Nanobody replacements against a bacterial MoaD/ThiS family protein

The target is a bacterial MoaD/ThiS family protein: MASVVLPAALRDVAGRDGRIEIDARNVRELFRRLREAYPALAELTEAGLAVSIDGEIVPDPMLEELRPDSEVHFLPQIGGG

The starting nanobody, numbered sequentially along its chain, is: QVQLQESGGGSVQAGGSLKLSCAASGRTDDIYIMGWFRQAPGQDREFVATIFLRGGAAYADSVKGRFTISRDNAKNTGYLQMNSLKPEDTAVYYCAAVSLRDLDPPWDFGYWGQGTQVTVSS

Modelled complex:
Amino acid sequence: MASVVLPAALRDVAGRDGRIEIDARNVRELFRRLREAYPALAELTEAGLAVSIDGEIVPDPMLEELRPDSEVHFLPQIGGG
Amino acid sequence: QVQLQESGGGSVQAGGSLKLSCAASGRTDDIYIMGWFRQAPGQDREFVATIFLRGGAAYADSVKGRFTISRDNAKNTGYLQMNSLKPEDTAVYYCAAVSLRDLDPPWDFGYWGQGTQVTVSS
Repeated sequence: MASVVLPAALRDVAGRDGRIEIDARNVRELFRRLREAYPALAELTEAGLAVSIDGEIVPDPMLEELRPDSEVHFLPQIGGG
Repeated sequence: QVQLQESGGGSVQAGGSLKLSCAASGRTDDIYIMGWFRQAPGQDREFVATIFLRGGAAYADSVKGRFTISRDNAKNTGYLQMNSLKPEDTAVYYCAAVSLRDLDPPWDFGYWGQGTQVTVSS
């Protein structure tokens, strides 16, 4: 199962201590399941936010593959004006 | 660099309503997440609500259905509408923010107001 690591500011919103375990083979599936389980976090899965997958920043992650033990961090990113 | 100032606190009887405001000043163009926390005497600070830049919101279970968080990005101001107040809601309420300029993991709330007292009497 992939681990989603939330920004620390969101530790009380979902998961256990800011971590959510989700069974997903790619980021698109991860985001869909995350939105289904935690609708309040839907904004994190929208276009314009980057993620880190296993330490690598991925600006357009949607079809990126995930390992069974991948760690995914959400990174805020300034969108265009 | 970002300063937060709460207002709108006060005393109210149980069942009443208050609306808190959090005015942000300084380098406010990168505020990503705004939040409200509260602390009663002798207790740890408790999460109340948070709101993302585009309006996604989440609430502590103890306030769901009674409290509404909102933000006006043009005014750099967050709000907490508190309805159906209970004595248990008595606390100092703090506004907090995460700036996009704070790219250091783990992105905790880095800016805090000084707090506004809310007192709910029976």

Each effect below rests on how a prediction model rates the interface, so structures and outcomes alike are computed rather than measured.

Trial 1 makes the replacements Y32L, G55R and G56L, and predicted binding is reduced. In the starting design, our baseline, Tyr32 of CDR1 rests against the target's Pro76, while in CDR2 Gly55 grazes the target's Glu43 and Gly56 hydrogen-bonds to it through the backbone. The variant cannot be placed reliably. Large side chains may crowd a turn built from glycines, although losing the aromatic ring could also matter.

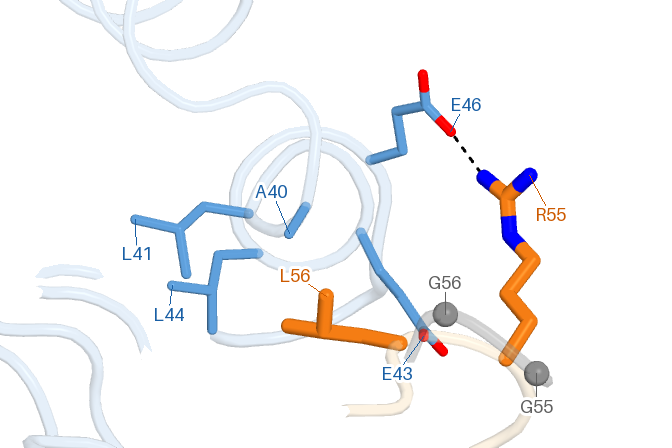
G56L and G55R are shown near target Ala40, Leu41, Glu43, Leu44 and Glu46, with old side chains gray, new ones orange and target residues blue. Dashes in these pictures mark polar contacts in a single prediction; the text follows the consensus of the predictions, so the two can differ.

Trial 2, with A58I and F109L, scores below the baseline and leaves the binding mode uncertain. Ala58 in CDR2 ordinarily meets the target's Val13, and Phe109 in CDR3 covers the target's Ala9. Both sites stay hydrophobic, so the likelier problem is shape: too much bulk at 58, too little at 109, or both.

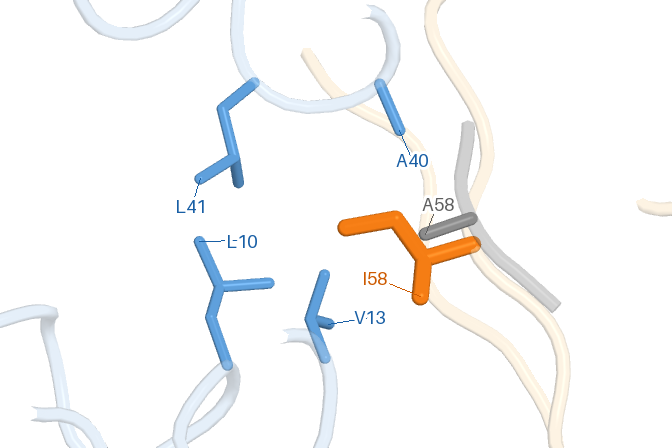
A58I is shown with target Leu10, Val13, Ala40 and Leu41.

Trial 3 combines G56S, P106K and D108E, and predicted binding is essentially unchanged. Ser56 keeps the backbone bond to the target's Glu43 and adds another hydrogen bond to it. In CDR3, Lys106 retains proline's backbone bond to the target's Ala8 but not its packing, and Glu108 loses the salt bridge to the target's Arg11. The binder's Trp107 also reaches the target's Leu44 and Leu49. Gains and losses may cancel, and the baseline stays.

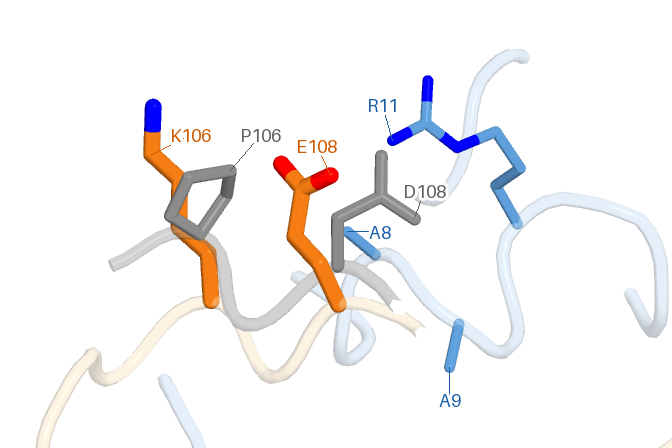
D108E and P106K are shown with target Ala8, Ala9 and Arg11.

In trial 4, the CDR2 replacements T50F, F52N and R54K are predicted to destabilize the complex. Thr50 lies just within reach of the target's Leu10 and Val13. Phe52 sits among the target's Leu10, Leu41, Glu43 and Leu44, and Arg54 contacts Glu43 while forming a salt bridge with the target's Glu46. No dependable arrangement emerges for the variant. A polar asparagine among leucines is one plausible cause, and a bulky ring at 50 is another.

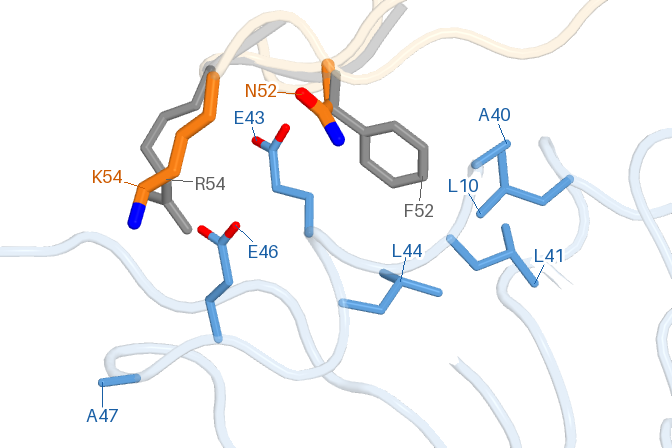
F52N and R54K, laid onto the baseline's pose, are shown with target Leu10, Leu41, Glu43, Leu44 and Glu46.

Trial 5 introduces F52Y, P106G and D108L and scores below the baseline. The docking is uncertain, so we can only reason from the old contacts. Tyrosine would bring a hydroxyl toward the target's leucines, glycine would loosen CDR3 beside the target's Ala8, and leucine cannot pair with the target's Arg11.

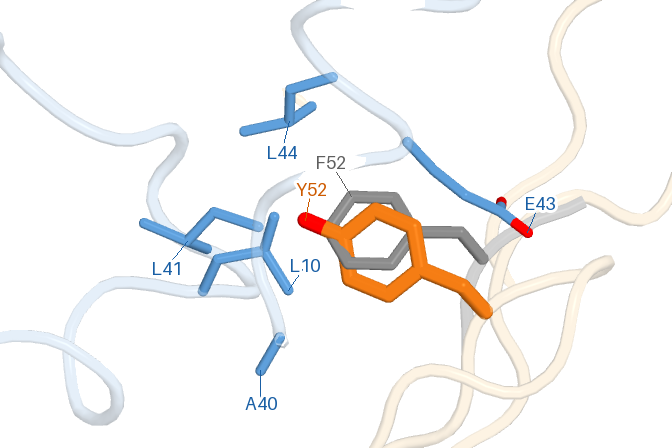
F52Y is shown with target Leu10, Ala40, Leu41, Glu43 and Leu44.

With Y32W, F52Y and W107V in trial 6, predicted binding is reduced and the nanobody finds no settled position. The baseline's Trp107 spans the target's Pro7, Leu75 and Pro76, and its backbone bonds to the target's Ala8 and Ala9. Valine could cover little of that surface. The larger ring at 32 and the hydroxyl at 52 remain equally possible causes.

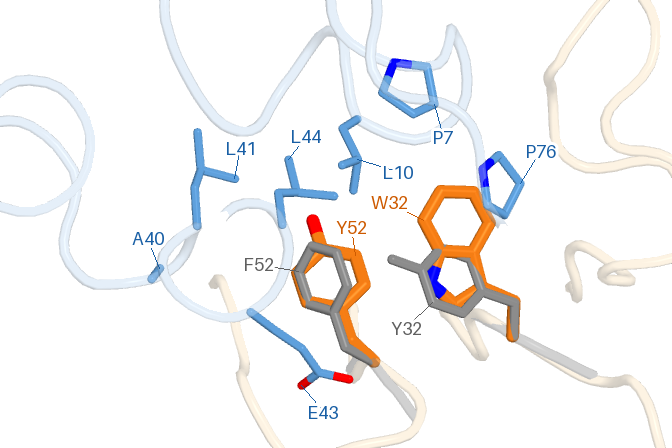
F52Y and Y32W, laid onto the baseline's pose, are shown with target Pro7, Leu10, Leu41, Leu44 and Pro76.

Trial 7 makes D30S, L103F and D108T, and scores about level with the baseline, which is retained. Binder position 30 has no lasting target contact either way, and Phe103 only brushes the target's Gln77. Thr108 gives up the salt bridge to the target's Arg11. The binder's Pro106 trades the target's Ala8 for Pro76, and its Trp107 gains the target's Leu44 and Leu49. As in trial 3, the salt bridge appears dispensable, at least when other contacts form.

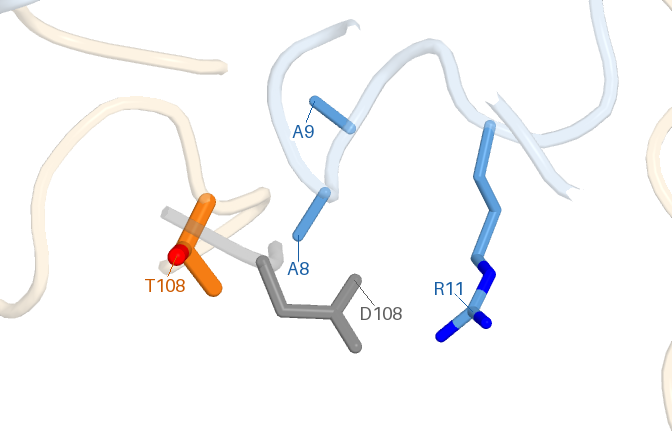
D108T is shown with target Ala8, Ala9 and Arg11.

The pair P106Y and F109I in trial 8 is predicted to destabilize the complex, and no reliable binding mode appears. The original residues lie against the target's Ala8 and Ala9, respectively. Such small side chains let a loop approach closely, and the fit may suffer from losing either proline's rigidity or phenylalanine's flat ring.

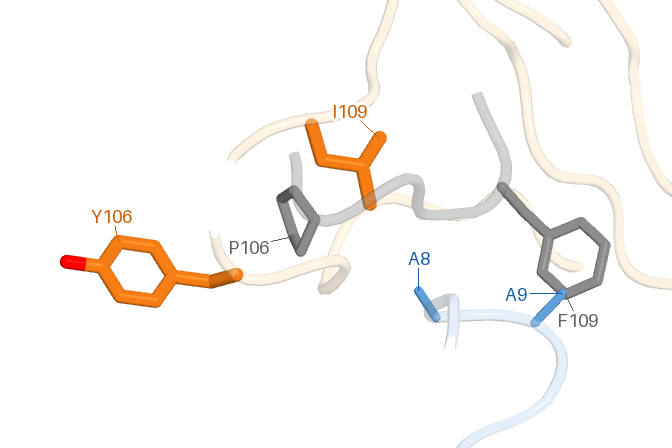
P106Y and F109I are shown with target Ala8 and Ala9.

Trial 9 makes Y32F and V98I, and predicted binding is improved. Without its hydroxyl, binder residue 32 leaves the target's Pro76 and lightly touches the target's Glu43, Leu44 and Ala47. Ile98 in CDR3 skims the target's Ala9, as valine did. Both replacements add hydrophobic character, which may suit this surface, but such light contacts do not fully explain the gain. Both enter the baseline.

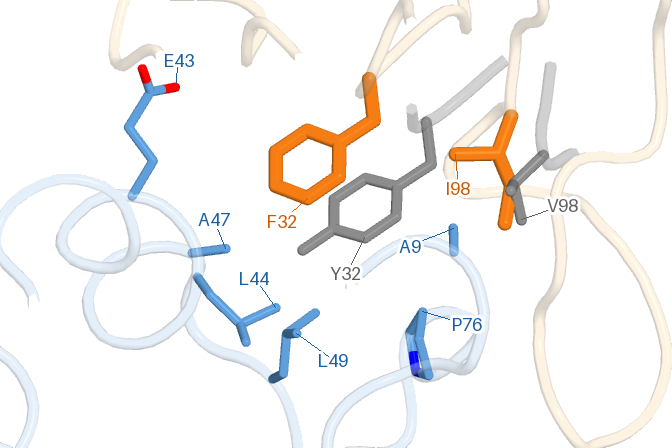
Y32F and V98I are shown with target Ala9, Glu43, Leu44, Ala47 and Pro76.

Trial 10, carrying F52M, L53D and F109D, scores far below the new baseline and cannot be docked with confidence. Methionine replaces the ring among the target's leucines with a flexible chain. Asp53 would put a negative charge near the target's Glu43, which Leu53 grazes, and Asp109 would put another where phenylalanine covers the target's Ala9. Repulsion and the cost of burying charge are both reasonable suspects.

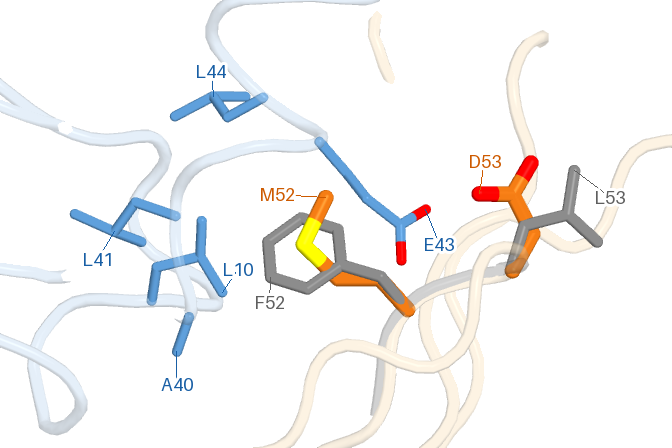
F52M and L53D, laid onto the baseline's pose, are shown with target Leu10, Leu41, Glu43 and Leu44.

In trial 11, F52L, A58S and L103I are together predicted to stabilize the complex. Leu52 keeps phenylalanine's contacts with the target's Leu10, Leu41, Glu43 and Leu44, and Ser58 still meets the target's Val13. Ile103 loses a backbone bond that Leu103 has been making to the target's Gln77, and the binder's Gly55 and Gly56 lose theirs to Glu43. Meanwhile the binder's Phe32 gains the target's Leu49, and its Thr50 settles against Val13. Better nonpolar packing may outweigh the lost hydrogen bonds. All three replacements are carried forward.

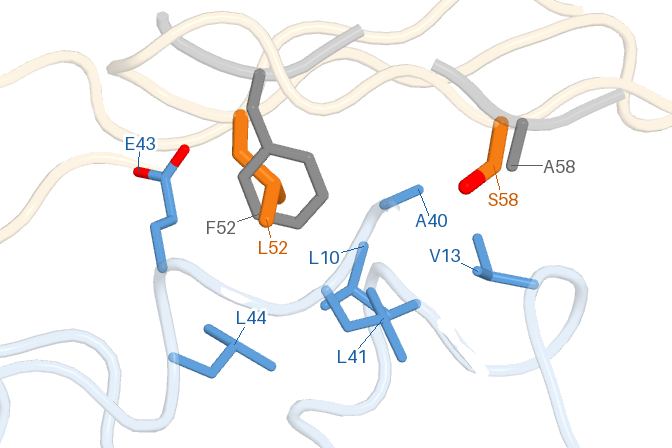
F52L and A58S are shown with target Leu10, Val13, Leu41, Glu43 and Leu44.

Trial 12 restores two starting residues through F32Y and L52F, and predicted binding is greatly reduced, with no trustworthy placement. In the baseline, Phe32 now lies against the target's Leu44, Leu49 and Pro76, and Leu52 also touches Leu44. A hydroxyl and a larger side chain may disrupt this shared hydrophobic cluster. The result supports Phe32 and Leu52 as a pair without separating their contributions.

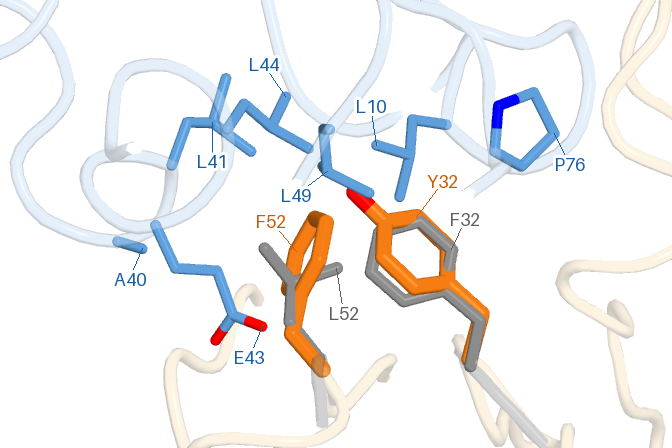
L52F and F32Y, laid onto the baseline's pose, are shown with target Leu10, Leu41, Leu44, Leu49 and Pro76.

Trial 13 brings in L53Y, G56W and W107I and scores far below the baseline. Leu53 has been bonding through its backbone to the target's Glu43, with Gly56 close to the target's Ala40 and Glu43. The variant's position is unresolved, but two large rings could crowd CDR2 against this helix. Isoleucine may also be a poor substitute for tryptophan over the target's Pro7, Leu75 and Pro76.

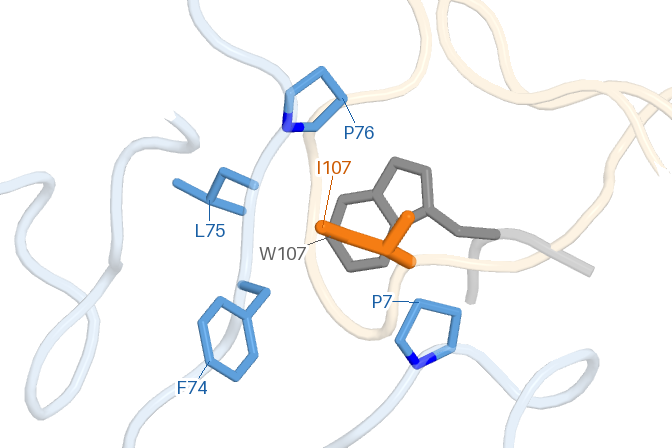
W107I is shown with target Pro7, Phe74, Leu75 and Pro76.

The replacements L53R, D104H and P106D in trial 14 are predicted to destabilize the complex strongly. Arg53 keeps the backbone bond to the target's Glu43 and adds a salt bridge. His104 just reaches the target's Pro76, whereas Asp104 had no steady contact, and Asp106 loses proline's backbone bond and packing with the target's Ala8. The binder's Phe32 exchanges the target's Leu49 for Glu43 and Ala47, and its Leu52 leaves the target's Leu44. Evidently a new salt bridge does not guarantee a better design.

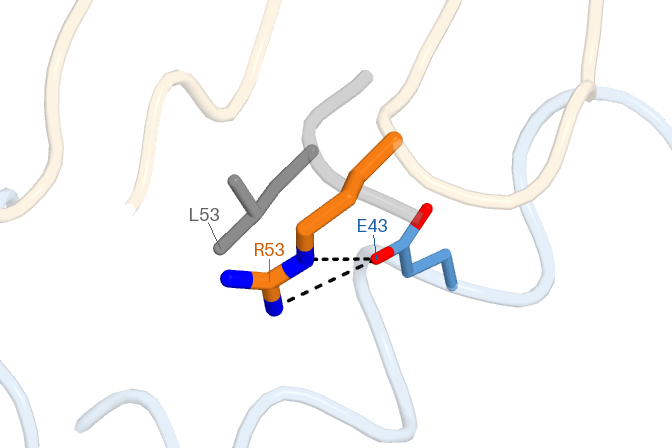
L53R is shown with target Glu43.

Trial 15 tests F32I and L52I, and predicted binding falls sharply, leaving no credible docking. Both positions remain hydrophobic, but isoleucine branches close to the backbone. It may fail to reach the target's Leu44, Leu49 and Pro76 from binder position 32, or fit awkwardly among the target's leucines from 52. Hydrophobicity alone seems insufficient here.

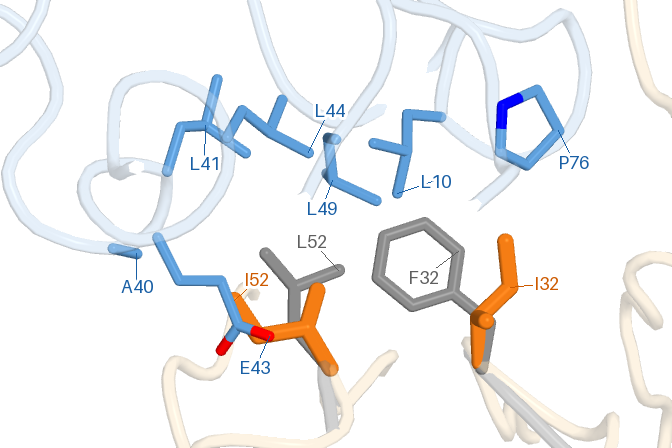
L52I and F32I, laid onto the baseline's pose, are shown with target Leu10, Leu41, Leu44, Leu49 and Pro76.

Trial 16 combines D104H, P106D and W107R and scores far above the baseline. The nanobody shifts on the target. Arg107 gives up tryptophan's packing and backbone bonds, only grazing the target's Ala8 and Ala9, and Asp106 retains just a slight contact with Ala8. His104 takes over much of their role, bonding backbone to backbone with Ala8 and lying against the target's Leu75 and Pro76. The binder's Phe32 again moves from the target's Leu49 toward Glu43 and Ala47, and its Leu52 leaves the target's Leu44.

Trial 14 shares D104H and P106D but has Arg53 and Trp107, so the value of this pair depends on context. Perhaps removing tryptophan frees the surface for His104, a gain that trials 6 and 13 could not make with aspartate at 104. All three replacements join the baseline.

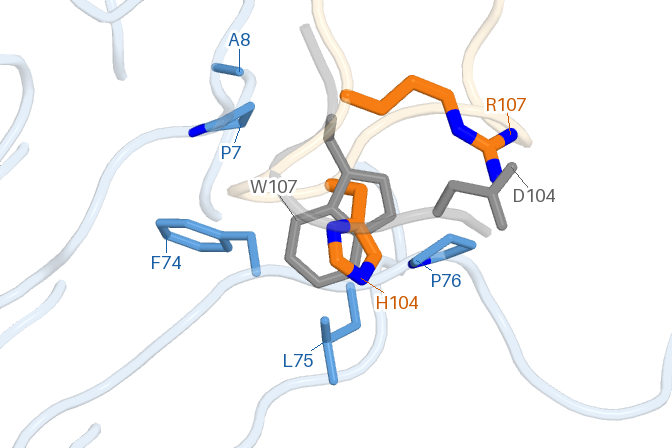
W107R and D104H are shown with target Pro7, Ala8, Phe74, Leu75 and Pro76.

With F32T, R54K and H104E in trial 17, predicted binding is much reduced. Thr32 loses all of phenylalanine's contacts with the target's Glu43, Leu44 and Ala47. Lys54 still touches Glu43 but lacks arginine's salt bridges to it and to the target's Glu46. Glu104 keeps the target's Pro76 but loses Leu75, and the backbone bond to the target's Ala8 passes to the binder's Pro105. With all three CDRs affected, no single replacement can be blamed.

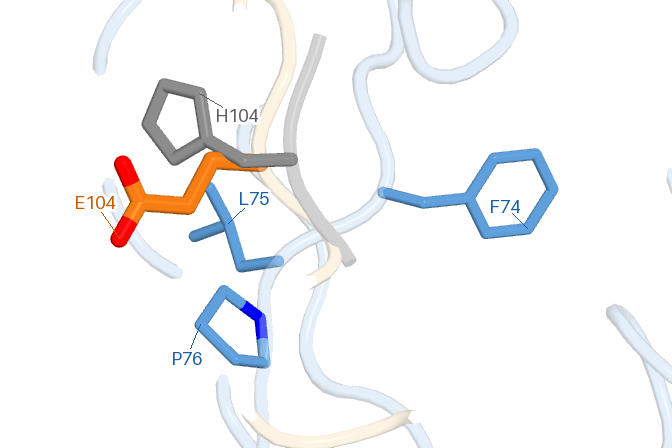
H104E is shown with target Phe74, Leu75 and Pro76.

Trial 18, with T50S, L100A and R107H, scores below the baseline. Ser50 loosens threonine's contact with the target's Leu10, and Ala100 in CDR3 scarcely reaches the target's Leu49, against which leucine sits. His107 makes the same faint contacts as arginine. Trimming nonpolar side chains away from the target's leucines is the likeliest explanation.

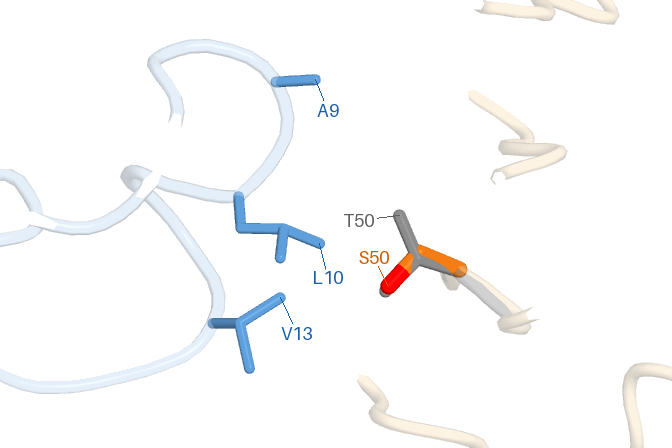
T50S is shown with target Ala9, Leu10 and Val13.

Trial 19 makes I103L, H104G and P105S, and predicted binding is about the same. Leu103 keeps the target's Pro7 but loses Leu49. Gly104 retains the backbone bond to the target's Ala8 without histidine's packing. Where Pro105 rests on the target's His73 and Leu75, Ser105 hydrogen-bonds to the backbone of the target's Val5, Ala8 and Phe74. The binder's Arg107 also gains backbone bonds to Ala8 and Ala9. Hydrogen bonds seem to compensate for lost packing, and the baseline stands.

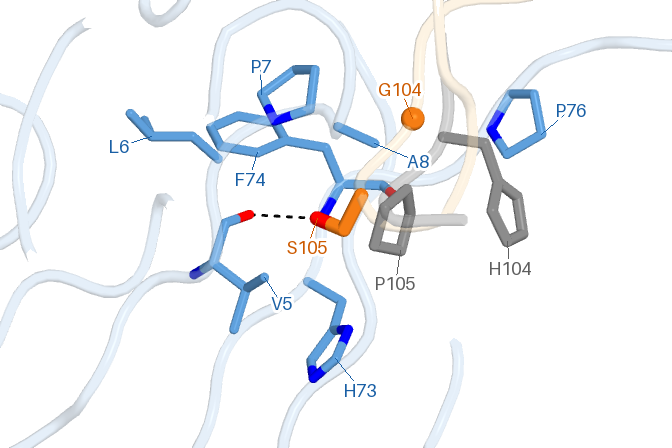
P105S and H104G are shown with target Val5, Pro7, Ala8, His73, Phe74 and Pro76.

The best design overall is that of trial 16, carrying Y32F, F52L, A58S, V98I, L103I, D104H, P106D and W107R. It scores far above the start, with a confidently predicted interface, and its sequence is: QVQLQESGGGSVQAGGSLKLSCAASGRTDDIFIMGWFRQAPGQDREFVATILLRGGASYADSVKGRFTISRDNAKNTGYLQMNSLKPEDTAVYYCAAISLRDIHPDRDFGYWGQGTQVTVSS

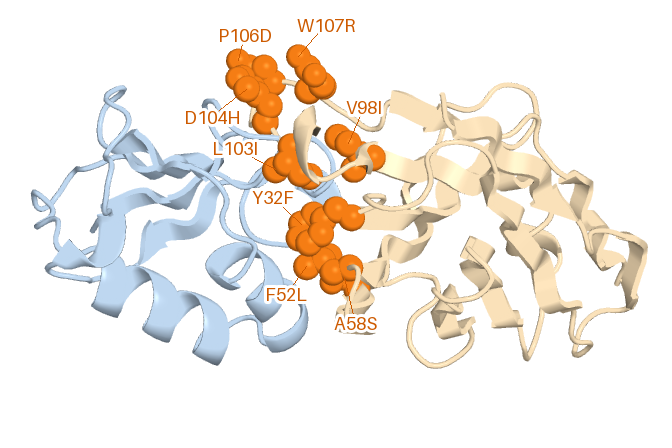
The whole final complex is shown with the target pale blue, the binder pale orange and side chains that differ from the start as orange spheres.

The predictions favor a binder that covers this target's hydrophobic surface with closely fitted side chains, though every residue preference comes from combined replacements. The target's Leu41, Leu44 and Ala47 are best served by phenylalanine at binder position 32 and leucine at 52. The target's Leu10 and Val13 are met by the binder's Ile33, framework Phe47, Thr50 and a small residue at 58. The target's acidic Glu43 and Glu46 suit Arg54 and the backbone of a CDR2 turn that stays small at 55 and 56.

In CDR3, the predictions favor nonpolar Leu100 and Ile103 against the target's Leu49, Ile98 and aromatic Phe109 over its Ala9, and a backbone hydrogen bond to its Ala8. The binder's His104 and Pro105, with arginine at 107, cover the region around the target's Leu75 and Pro76, although a glycine and serine alternative does about as well. The salt bridge from the binder's Asp108 to the target's Arg11 looks optional. The predictions discourage bulk in the CDR2 turn, acidic residues facing the target's Glu43 or Ala9, polar or beta-branched residues at binder positions 32 and 52, and shorter side chains at 50 and 100.